The nanobody covered a mostly helical surface of a CerR family C-terminal domain-containing protein from Cohaesibacter. Leucines and isoleucines lay among arginines along these helices, bordered by a loop carrying proline and serine.

Target sequence: MAQSRADTTKENLIRAAFFLFAERGFEATSTREIAQRAKTNIASINYHFGGKAGLRLACAETIVARLDRLRGHPEAISLPPSLDAPQTRFEASMLRQAIIVLSIEEADTIMRFMIREAHAKGAVFEHIYAHFFNPTFLLFYQLFLEATGREDDDADREELKVAIFSLISILAYFRIGEPVILKHQNWPAYGPEQTGIILRVMQGNIRSIIDNYRRKT

Starting nanobody: EVKLVESGGGLVQPGGSLRLSCAASGRNFFPIAMGWYRQTPGKQRDLVAGIARDGNADYGDSVKGRFTISRDNTKNTVYLQMNSLKPEDTAVYYCAALILSIDSFEVIVYWGQGTQVTVSS

A model of the two together, with the target as the first chain:
Amino acid sequence: MAQSRADTTKENLIRAAFFLFAERGFEATSTREIAQRAKTNIASINYHFGGKAGLRLACAETIVARLDRLRGHPEAISLPPSLDAPQTRFEASMLRQAIIVLSIEEADTIMRFMIREAHAKGAVFEHIYAHFFNPTFLLFYQLFLEATGREDDDADREELKVAIFSLISILAYFRIGEPVILKHQNWPAYGPEQTGIILRVMQGNIRSIIDNYRRKT
Amino acid sequence: EVKLVESGGGLVQPGGSLRLSCAASGRNFFPIAMGWYRQTPGKQRDLVAGIARDGNADYGDSVKGRFTISRDNTKNTVYLQMNSLKPEDTAVYYCAALILSIDSFEVIVYWGQGTQVTVSS
């Protein structure tokens, strides 16, 4: 099939738009700038996406698909019998998510794009929420309930959800606030040594939150 | 790839002591937890002791009070101090580690090759 050139053009446009929308926002980015960066003619945006708004949605769909692949199925992580405990499964899953956030080059740009769409509160944000934010939150929330022995109808349900968000927020800030953190720590990047330090702190935080909310018997 | 190397096994008299060590080596990994298992011929591997990076430890019922697990995070090494050894403790002792790979983002279990502990008069 000779569809690869059209697919390559669409992919180049999505990559260019994604970067520019993340850096400058949707309104401040022109279709001319996108076409120049993608090294394609400006008519291709309208032809493939129906305009800048359609391209914006295509960026969101592409990001959600990538994030789903990276997340995989944390509920299905295989653990040996002596380590197959709900708290270990939650901890391993959260630490895996942390390293994805810290290690993937695209994570920084993805985070910036997602924050702008959240503040815009439009149809693109609603798509990202429905297909990524909500399902991902519910997945880790279920693992947390299992780790603490709590149930979704617990009297403290609202607080339990906020506890999960406290862990997610720390991870998000390591990429959103990366220039601040690198400057404060005098770190050149999130290399293996720096990542190890962050994971050690995160493991302690995860364990403390599990202990704080563990259901007494 | 991560490699686990055990040492410290051997022959000892009942009531004696041994100290096992297990060092994890490799590139770009985070050890979530490490532990010791033992196996006698014809039986499954049983938990002896496990320890998380923060030092929180769990023990099998038959070794509580006699065995102590500890870790040195700077060397990615765990130790098993075995006191008041009994003939029933005779087994091959395996180190195991639950590892998060920084390169592949996978959670993987690694096993050592095992070290023999024999408690006999």
């Amino acid at each position: 099939m000779a569809q690869s050139r059209a697919d390559t053009t669409k992919e180049n446009l999505i990559r260019a738009a994604f970067f520019l929308f993340a850096e400058r926002g949707f309104e401040a980015t022109s279709t001319r700038e996108i076409a120049q960066r993608a090294k394609t003619n400006i008519a291709s945006i309208n032809y493939h996406f129906g305009g800048k708004a359609g391209l914006r949605l295509a960026c969101a769909e592409t990001i959600v698909a990538r994030l789903d692949r990276l997340r995989g199925h944390p509920e299905a992580i295989s653990l040996p019998p002596s380590l197959d405990a709900p708290q270990t499964r939650f901890e391993a899953s959260m630490l895996r998510q942390a390293i994805i956030v810290l290690s993937i080059e695209e994570a920084d740009t993805i985070m910036r794009f997602m924050i702008r769409e959240a503040h815009a509160k439009g149809a693109v944000f609603e798509h990202i929420y429905a297909h990524f934010f909500n399902p991902t939150f519910l997945l880790f929330y279920q693992l947390f309930l299992e780790a603490t022995g709590r149930e979704d109808d617990d009297a403290d349900r609202e607080e339990l959800k906020v506890a999960i968000f406290s862990l997610i927020s720390i991870l998000a800030y390591f990429r959103i606030g990366e220039p601040v953190i690198l400057k404060h720590q005098n770190w050149p990047a999130y290399g293996p040594e720096q990542t190890g330090i962050i994971l050690r702190v995160m493991q302690g935080n995860i364990r403390s939150i599990i202990d704080n909310y563990r259901r007494k018997t | 790839e991560v490699k686990l190397v055990e040492s410290g096994g051997g022959l000892v008299q009942p009531g004696g002591s041994l100290r096992l060590s297990c060092a994890a080596s490799g590139r770009n990994f985070f050890p979530i937890a490490m532990g010791w298992y033992r196996q006698t011929p014809g039986k499954q591997r049983d938990l002896v002791a496990g320890i998380a990076r923060d030092g929180n430890a769990d023990y099998g019922d038959s070794v509580k009070g006699r065995f102590t697990i500890s870790r040195d995070n700077t060397k990615n090494t765990v130790y098993l101090q075995m006191n008041s050894l009994k003939p029933e403790d005779t087994a091959v002792y395996y180190c195991a580690a639950l590892i998060l790979s920084i390169d592949s983002f996978e959670v993987i279990v690694y096993w050592g090759q095992g070290t023999q502990v024999t408690v006999s008069s």

All structures and outcomes here were computed from models of the interface, and none was measured. Residues are numbered sequentially along each chain, without an antibody numbering scheme. Each mutant was compared with the baseline, the best design up to that point.

## Phe105Glu

In the binder's CDR3 loop, Phe105 rested against target Leu70, Ile100 and Ser103, and its backbone hydrogen-bonded to Arg96. Changing it to glutamate left computed binding about the same, so the baseline stood.

Glutamate kept the backbone bond, touched target Ile99 and Ile100, and hydrogen-bonded to Ser103. That polar contact may have offset the loss of the ring.

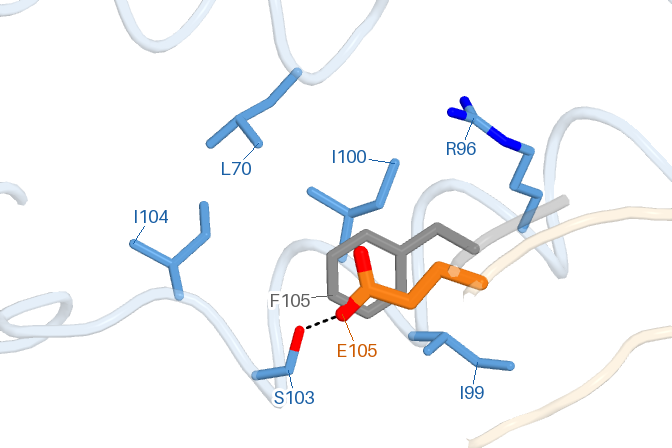
Phe105Glu near target Arg96, Ile100 and Ser103, with the old side chain gray, the new one orange and target residues blue. Only one of the repeated predictions is pictured each time, with dashes for its possible hydrogen bonds; the description keeps to bonds found in a majority of the models.

## Asn56Arg

Binder Asn56, in CDR2, only grazed target Arg207. Arginine here was predicted to strengthen binding, and this mutant became the baseline.

The longer side chain formed a salt bridge with target Asp211, which probably outweighed repulsion from nearby Arg207. Elsewhere, binder Tyr37 gained contact with target Pro81.

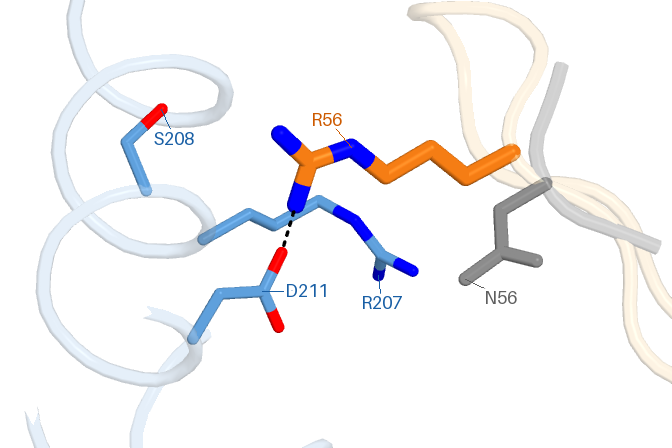
Asn56Arg with target Arg207, Ser208 and Asp211.

## Glu106Val

Valine replaced CDR3's Glu106, which had no lasting contact with the target. Computed binding went down, and glutamate stayed.

Valine found no steady partner either, so the contacts did not explain the drop.

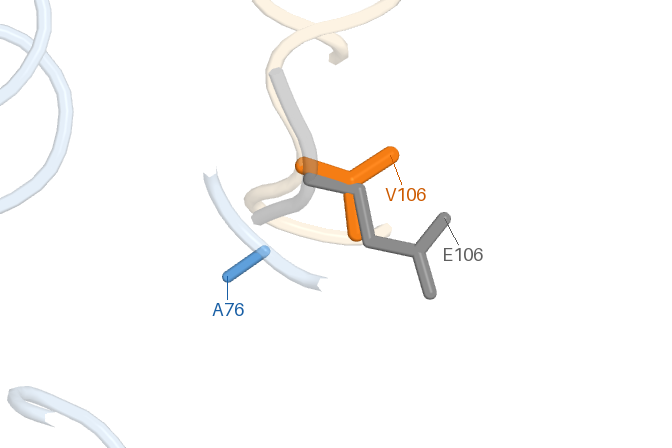
Glu106Val beside target Ala76.

## Ala52Gly

This change removed the methyl group of CDR2's Ala52, a residue that brushed target Arg207. The model rated the mutant less likely to bind, and it was set aside.

Glycine made the same faint contact. Its extra flexibility may have been a cost in this version of the loop.

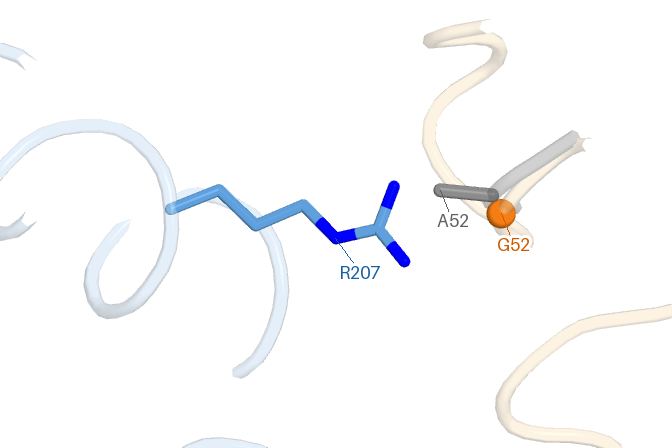
Ala52Gly beside target Arg207.

## Ile108Thr

Ile108 in CDR3 made no consistent contact with the target. Threonine was predicted to destabilize the complex, leaving the baseline as it was.

Threonine also stayed clear of the target, but binder Tyr37 shifted from target Pro81 toward Ser82 and Leu83, and binder Leu47 lost Ser82. The effect may have been indirect.

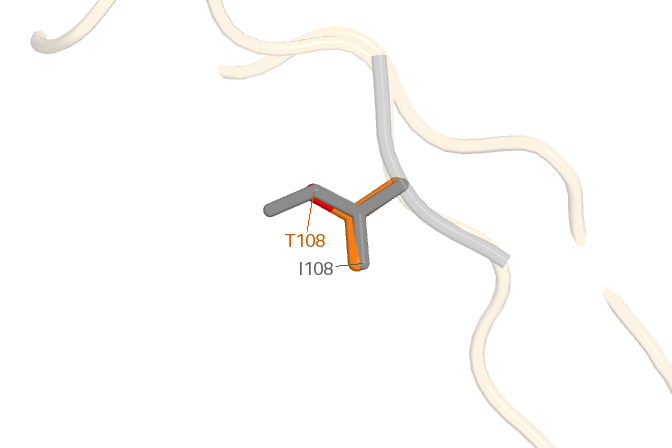
Ile108Thr, with no target residue near enough to draw.

## Val109Lys

Binder Val109, in CDR3, nestled against Leu79 and Pro80 of the target's loop. With lysine in its place, computed binding fell sharply, and valine was retained.

Lysine still touched both residues and reached Ser78, while binder Tyr37 lost its hold on target Pro81. Placing a charge against this nonpolar patch, with no acidic partner, was probably costly.

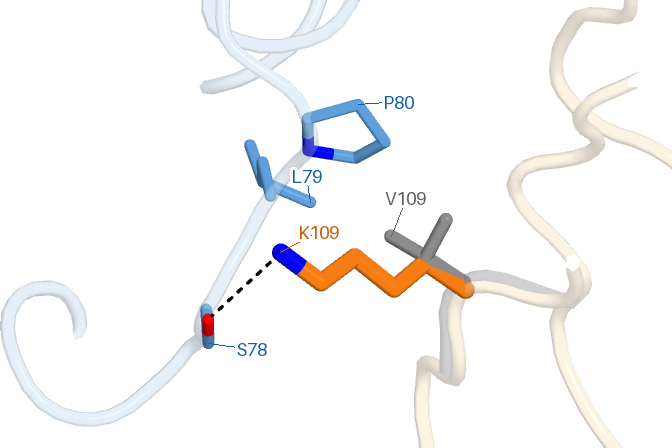
Val109Lys with target Ser78, Leu79 and Pro80.

## Phe105Pro

In the current baseline, binder Phe105 lay against target Ile99, Ile100, Ser103 and Ile104, with its backbone bonded to Arg96. Proline was predicted to weaken binding greatly and was dropped.

The backbone bond survived, but contact with Ser103 and Ile104 did not. Unlike glutamate, proline offered Ser103 no hydrogen bond in exchange, and its rigid ring may have strained CDR3.

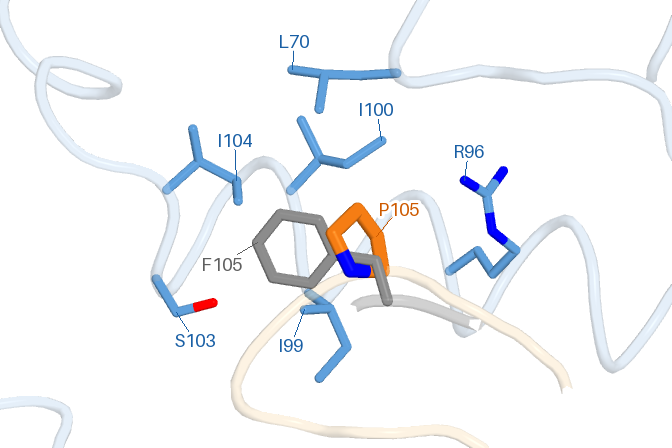
Phe105Pro among target Arg96, Ile99, Ile100, Ser103 and Ile104.

## Ile102Tyr

CDR3's Ile102 touched only Ile99 on the target. The change to tyrosine was predicted to stabilize the complex and joined Asn56Arg in the baseline.

Tyrosine kept that contact and extended to target Pro192, Thr195 and Leu199. Its broad ring apparently spanned neighboring helices better than isoleucine could.

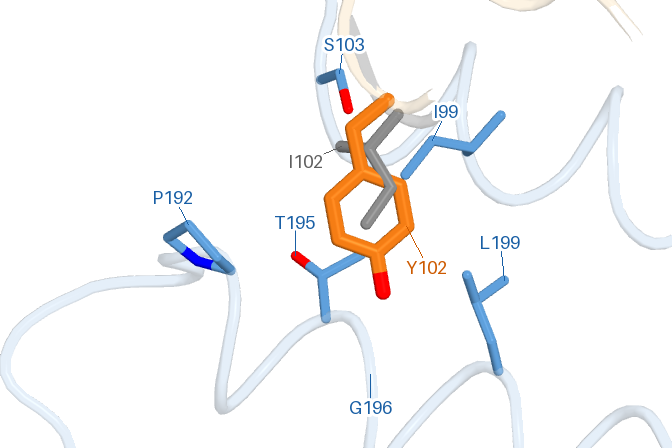
Ile102Tyr with target Ile99, Pro192, Thr195 and Leu199.

## Ile32Phe, Arg56Asn, Tyr102Phe and Phe105Thr

Binder Ile32, in CDR1, sat against target Glu91, Ala92 and Leu95, with a backbone bond to Gln203. Binder Arg56 now hydrogen-bonded to target Gln87, while the rings at 102 and 105 both met target Ile99. Changing all four made the nanobody far less likely to bind, by the model, and none of the changes was kept.

The mutant could not be placed reliably on the target. Crowding at 32 or lost packing at 105 was plausible, but no single change could be blamed.

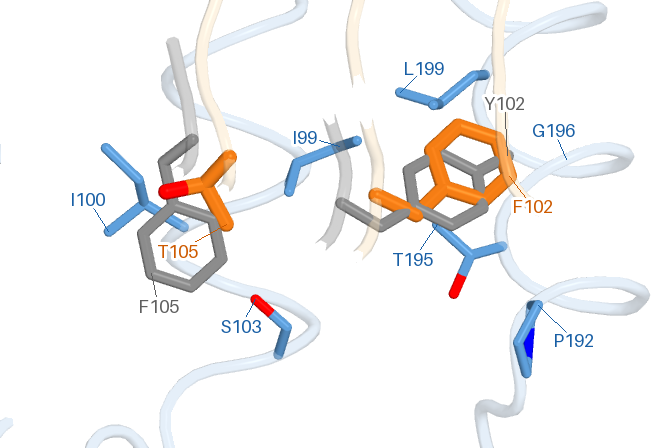
Tyr102Phe and Phe105Thr with target Ile99, Ile100, Ser103 and Leu199.

## Ala33Ile, Ala52Gly, Arg53Ser and Ile108Thr

Binder Ala33 (CDR1) and Ile108 had no steady target contacts, and Ala52 skimmed target Arg207. CDR2's Arg53 leaned on target Gln203 and the similarly charged Arg200. Together, the four changes raised computed binding, and all entered the baseline.

Ser53 still touched Arg200 and hydrogen-bonded to Gln203 through both side chain and backbone, while Ile33, Gly52 and Thr108 made only glancing contacts. Binder Arg56 added hydrogen bonds to target Gly204 and Arg207. Relief of charge repulsion at 53 may have helped, although no mutant isolated it. Ala52Gly and Ile108Thr had each been unfavorable alone, so their costs were presumably outweighed or altered here.

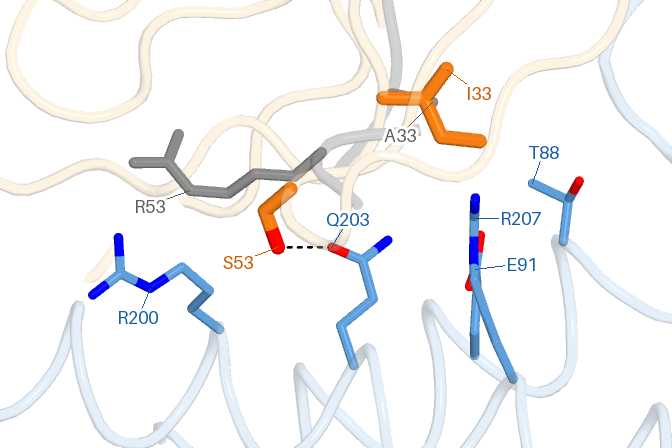
Arg53Ser and Ala33Ile with target Thr88, Glu91, Arg200, Gln203 and Arg207.

## Glu106Met

Binder Glu106 now lay just within reach of target Ala76. Methionine made no appreciable difference to predicted binding and was not adopted.

It settled against target Glu75 and Ala76, perhaps too peripheral a contact to matter. Given the earlier result with valine, this position may suit long, flexible side chains.

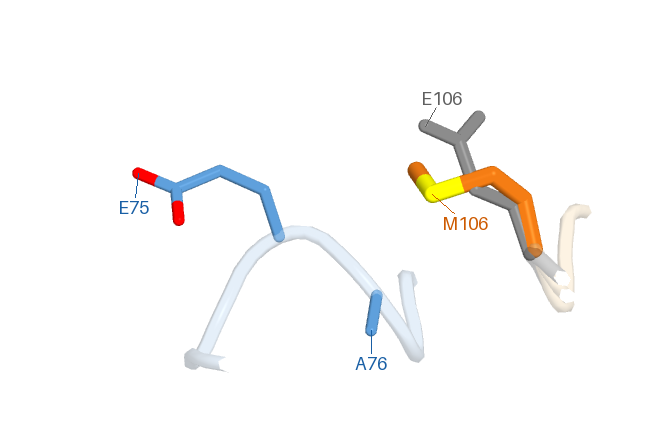
Glu106Met beside target Glu75 and Ala76.

## Thr108Ser

Binder Thr108 lightly touched target Ser78. The predicted stability of the complex held steady with serine, so threonine remained.

Serine made the same light contact, suggesting that threonine's methyl group contributed little.

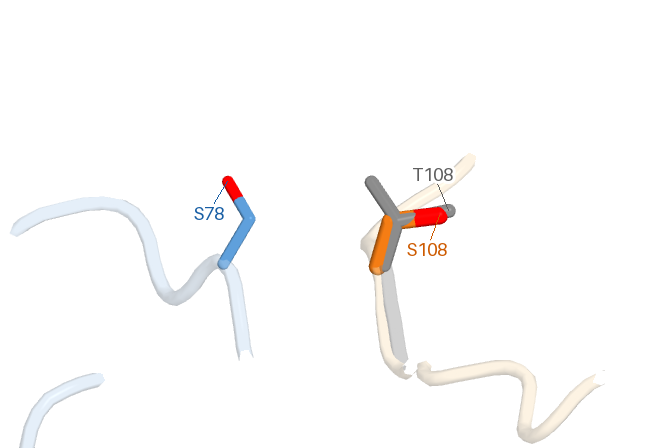
Thr108Ser beside target Ser78.

## Ile32Gln, Asp54Trp, Tyr102Val and Glu106Phe

Binder Ile32 contacted target Glu91, Ala92 and Leu95, and CDR2's Asp54 formed a salt bridge with target Arg207. Binder Tyr102 stretched from target Ile99 to Leu199, while Glu106 grazed target Ala76. Replacing all four was predicted to destabilize the complex severely, and the baseline stood.

The model gave no trustworthy bound arrangement. Losing nonpolar packing and a salt bridge could both have hurt, but the effects could not be separated.

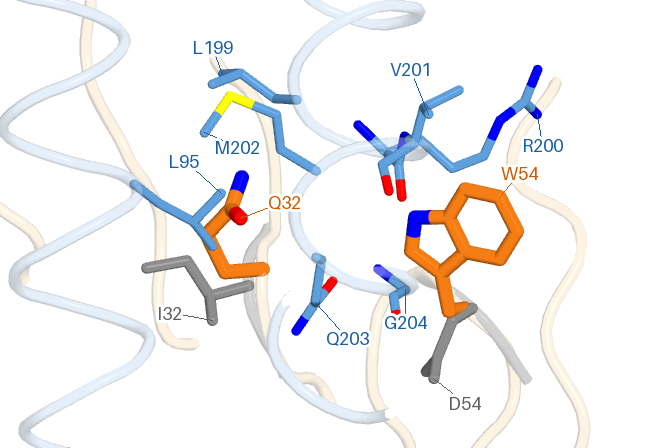
Asp54Trp and Ile32Gln, laid onto the baseline's pose, near target Leu95, Arg200, Gln203 and Gly204.

## Phe30Arg

In CDR1, Phe30 lay against target Leu199 and Arg200. Computed binding dropped steeply with arginine, so phenylalanine stayed.

Arg30 gave up that packing for a hydrogen bond to the backbone of target Pro192, and binder Ile32 lost target Glu91 and Ala92. A positive side chain was probably a poor substitute for a ring beside a leucine and another arginine.

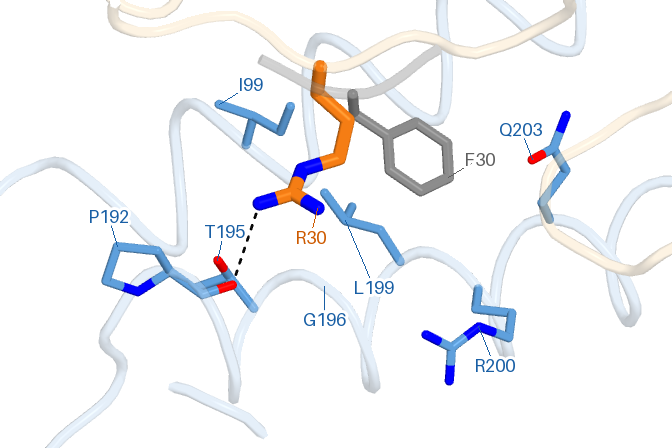
Phe30Arg with target Pro192, Leu199, Arg200 and Gln203.

## Tyr102Phe

Binder Tyr102 touched target Ile99, Pro192, Thr195 and Leu199. With phenylalanine there, the model found the nanobody about as likely to bind, and tyrosine was kept.

Phenylalanine reached the same residues, implying that the ring mattered more than the hydroxyl.

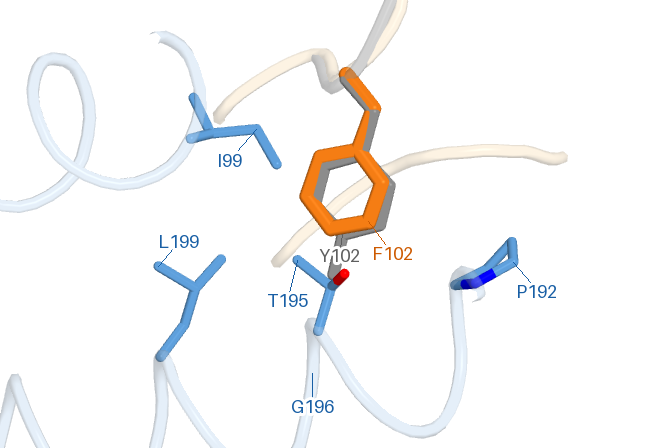
Tyr102Phe with target Ile99, Pro192, Thr195 and Leu199.

## What the predictions favored

The best design carried Ala33Ile, Ala52Gly, Arg53Ser, Asn56Arg, Ile102Tyr and Ile108Thr. Its interface was modeled with confidence, and its predicted binding was far stronger than the starting nanobody's.

Best design: EVKLVESGGGLVQPGGSLRLSCAASGRNFFPIIMGWYRQTPGKQRDLVAGIGSDGRADYGDSVKGRFTISRDNTKNTVYLQMNSLKPEDTAVYYCAALILSYDSFEVTVYWGQGTQVTVSS

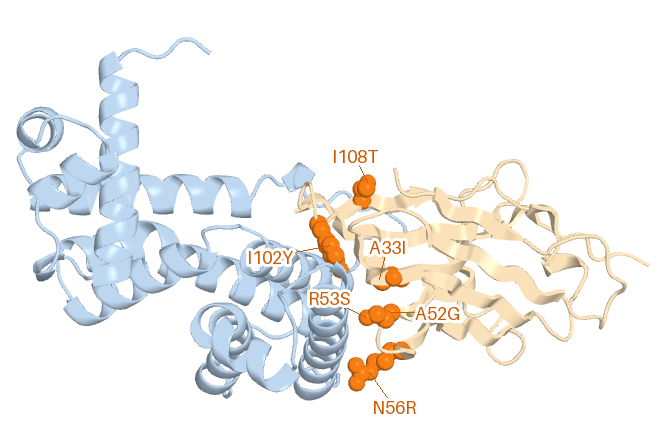
The whole complex, with the target pale blue, the binder pale orange and side chains that differ from the start as orange spheres.

The predictions favored nonpolar side chains over the target's nonpolar patches: phenylalanine at binder position 30 against Leu199, an aromatic ring at 102 between Ile99 and Leu199, and valine at 109 beside Pro80. Binder Ile32, Leu98, Leu100 and Val107 added packing, though none was tested alone. Position 105 accepted phenylalanine or glutamate, both of which reached target Ser103.

In CDR2, the favored design matched the target's polar groups, pairing binder Ser53 with Gln203, Asp54 with Arg207, and Arg56 with Asp211. Of these, only Arg56 was supported by a single change.

The model argued most clearly against arginine at 30, lysine at 109 and proline at 105, and more mildly against valine at 106. Overall, it favored keeping positive charges off the nonpolar patches and placing them within reach of an acidic partner.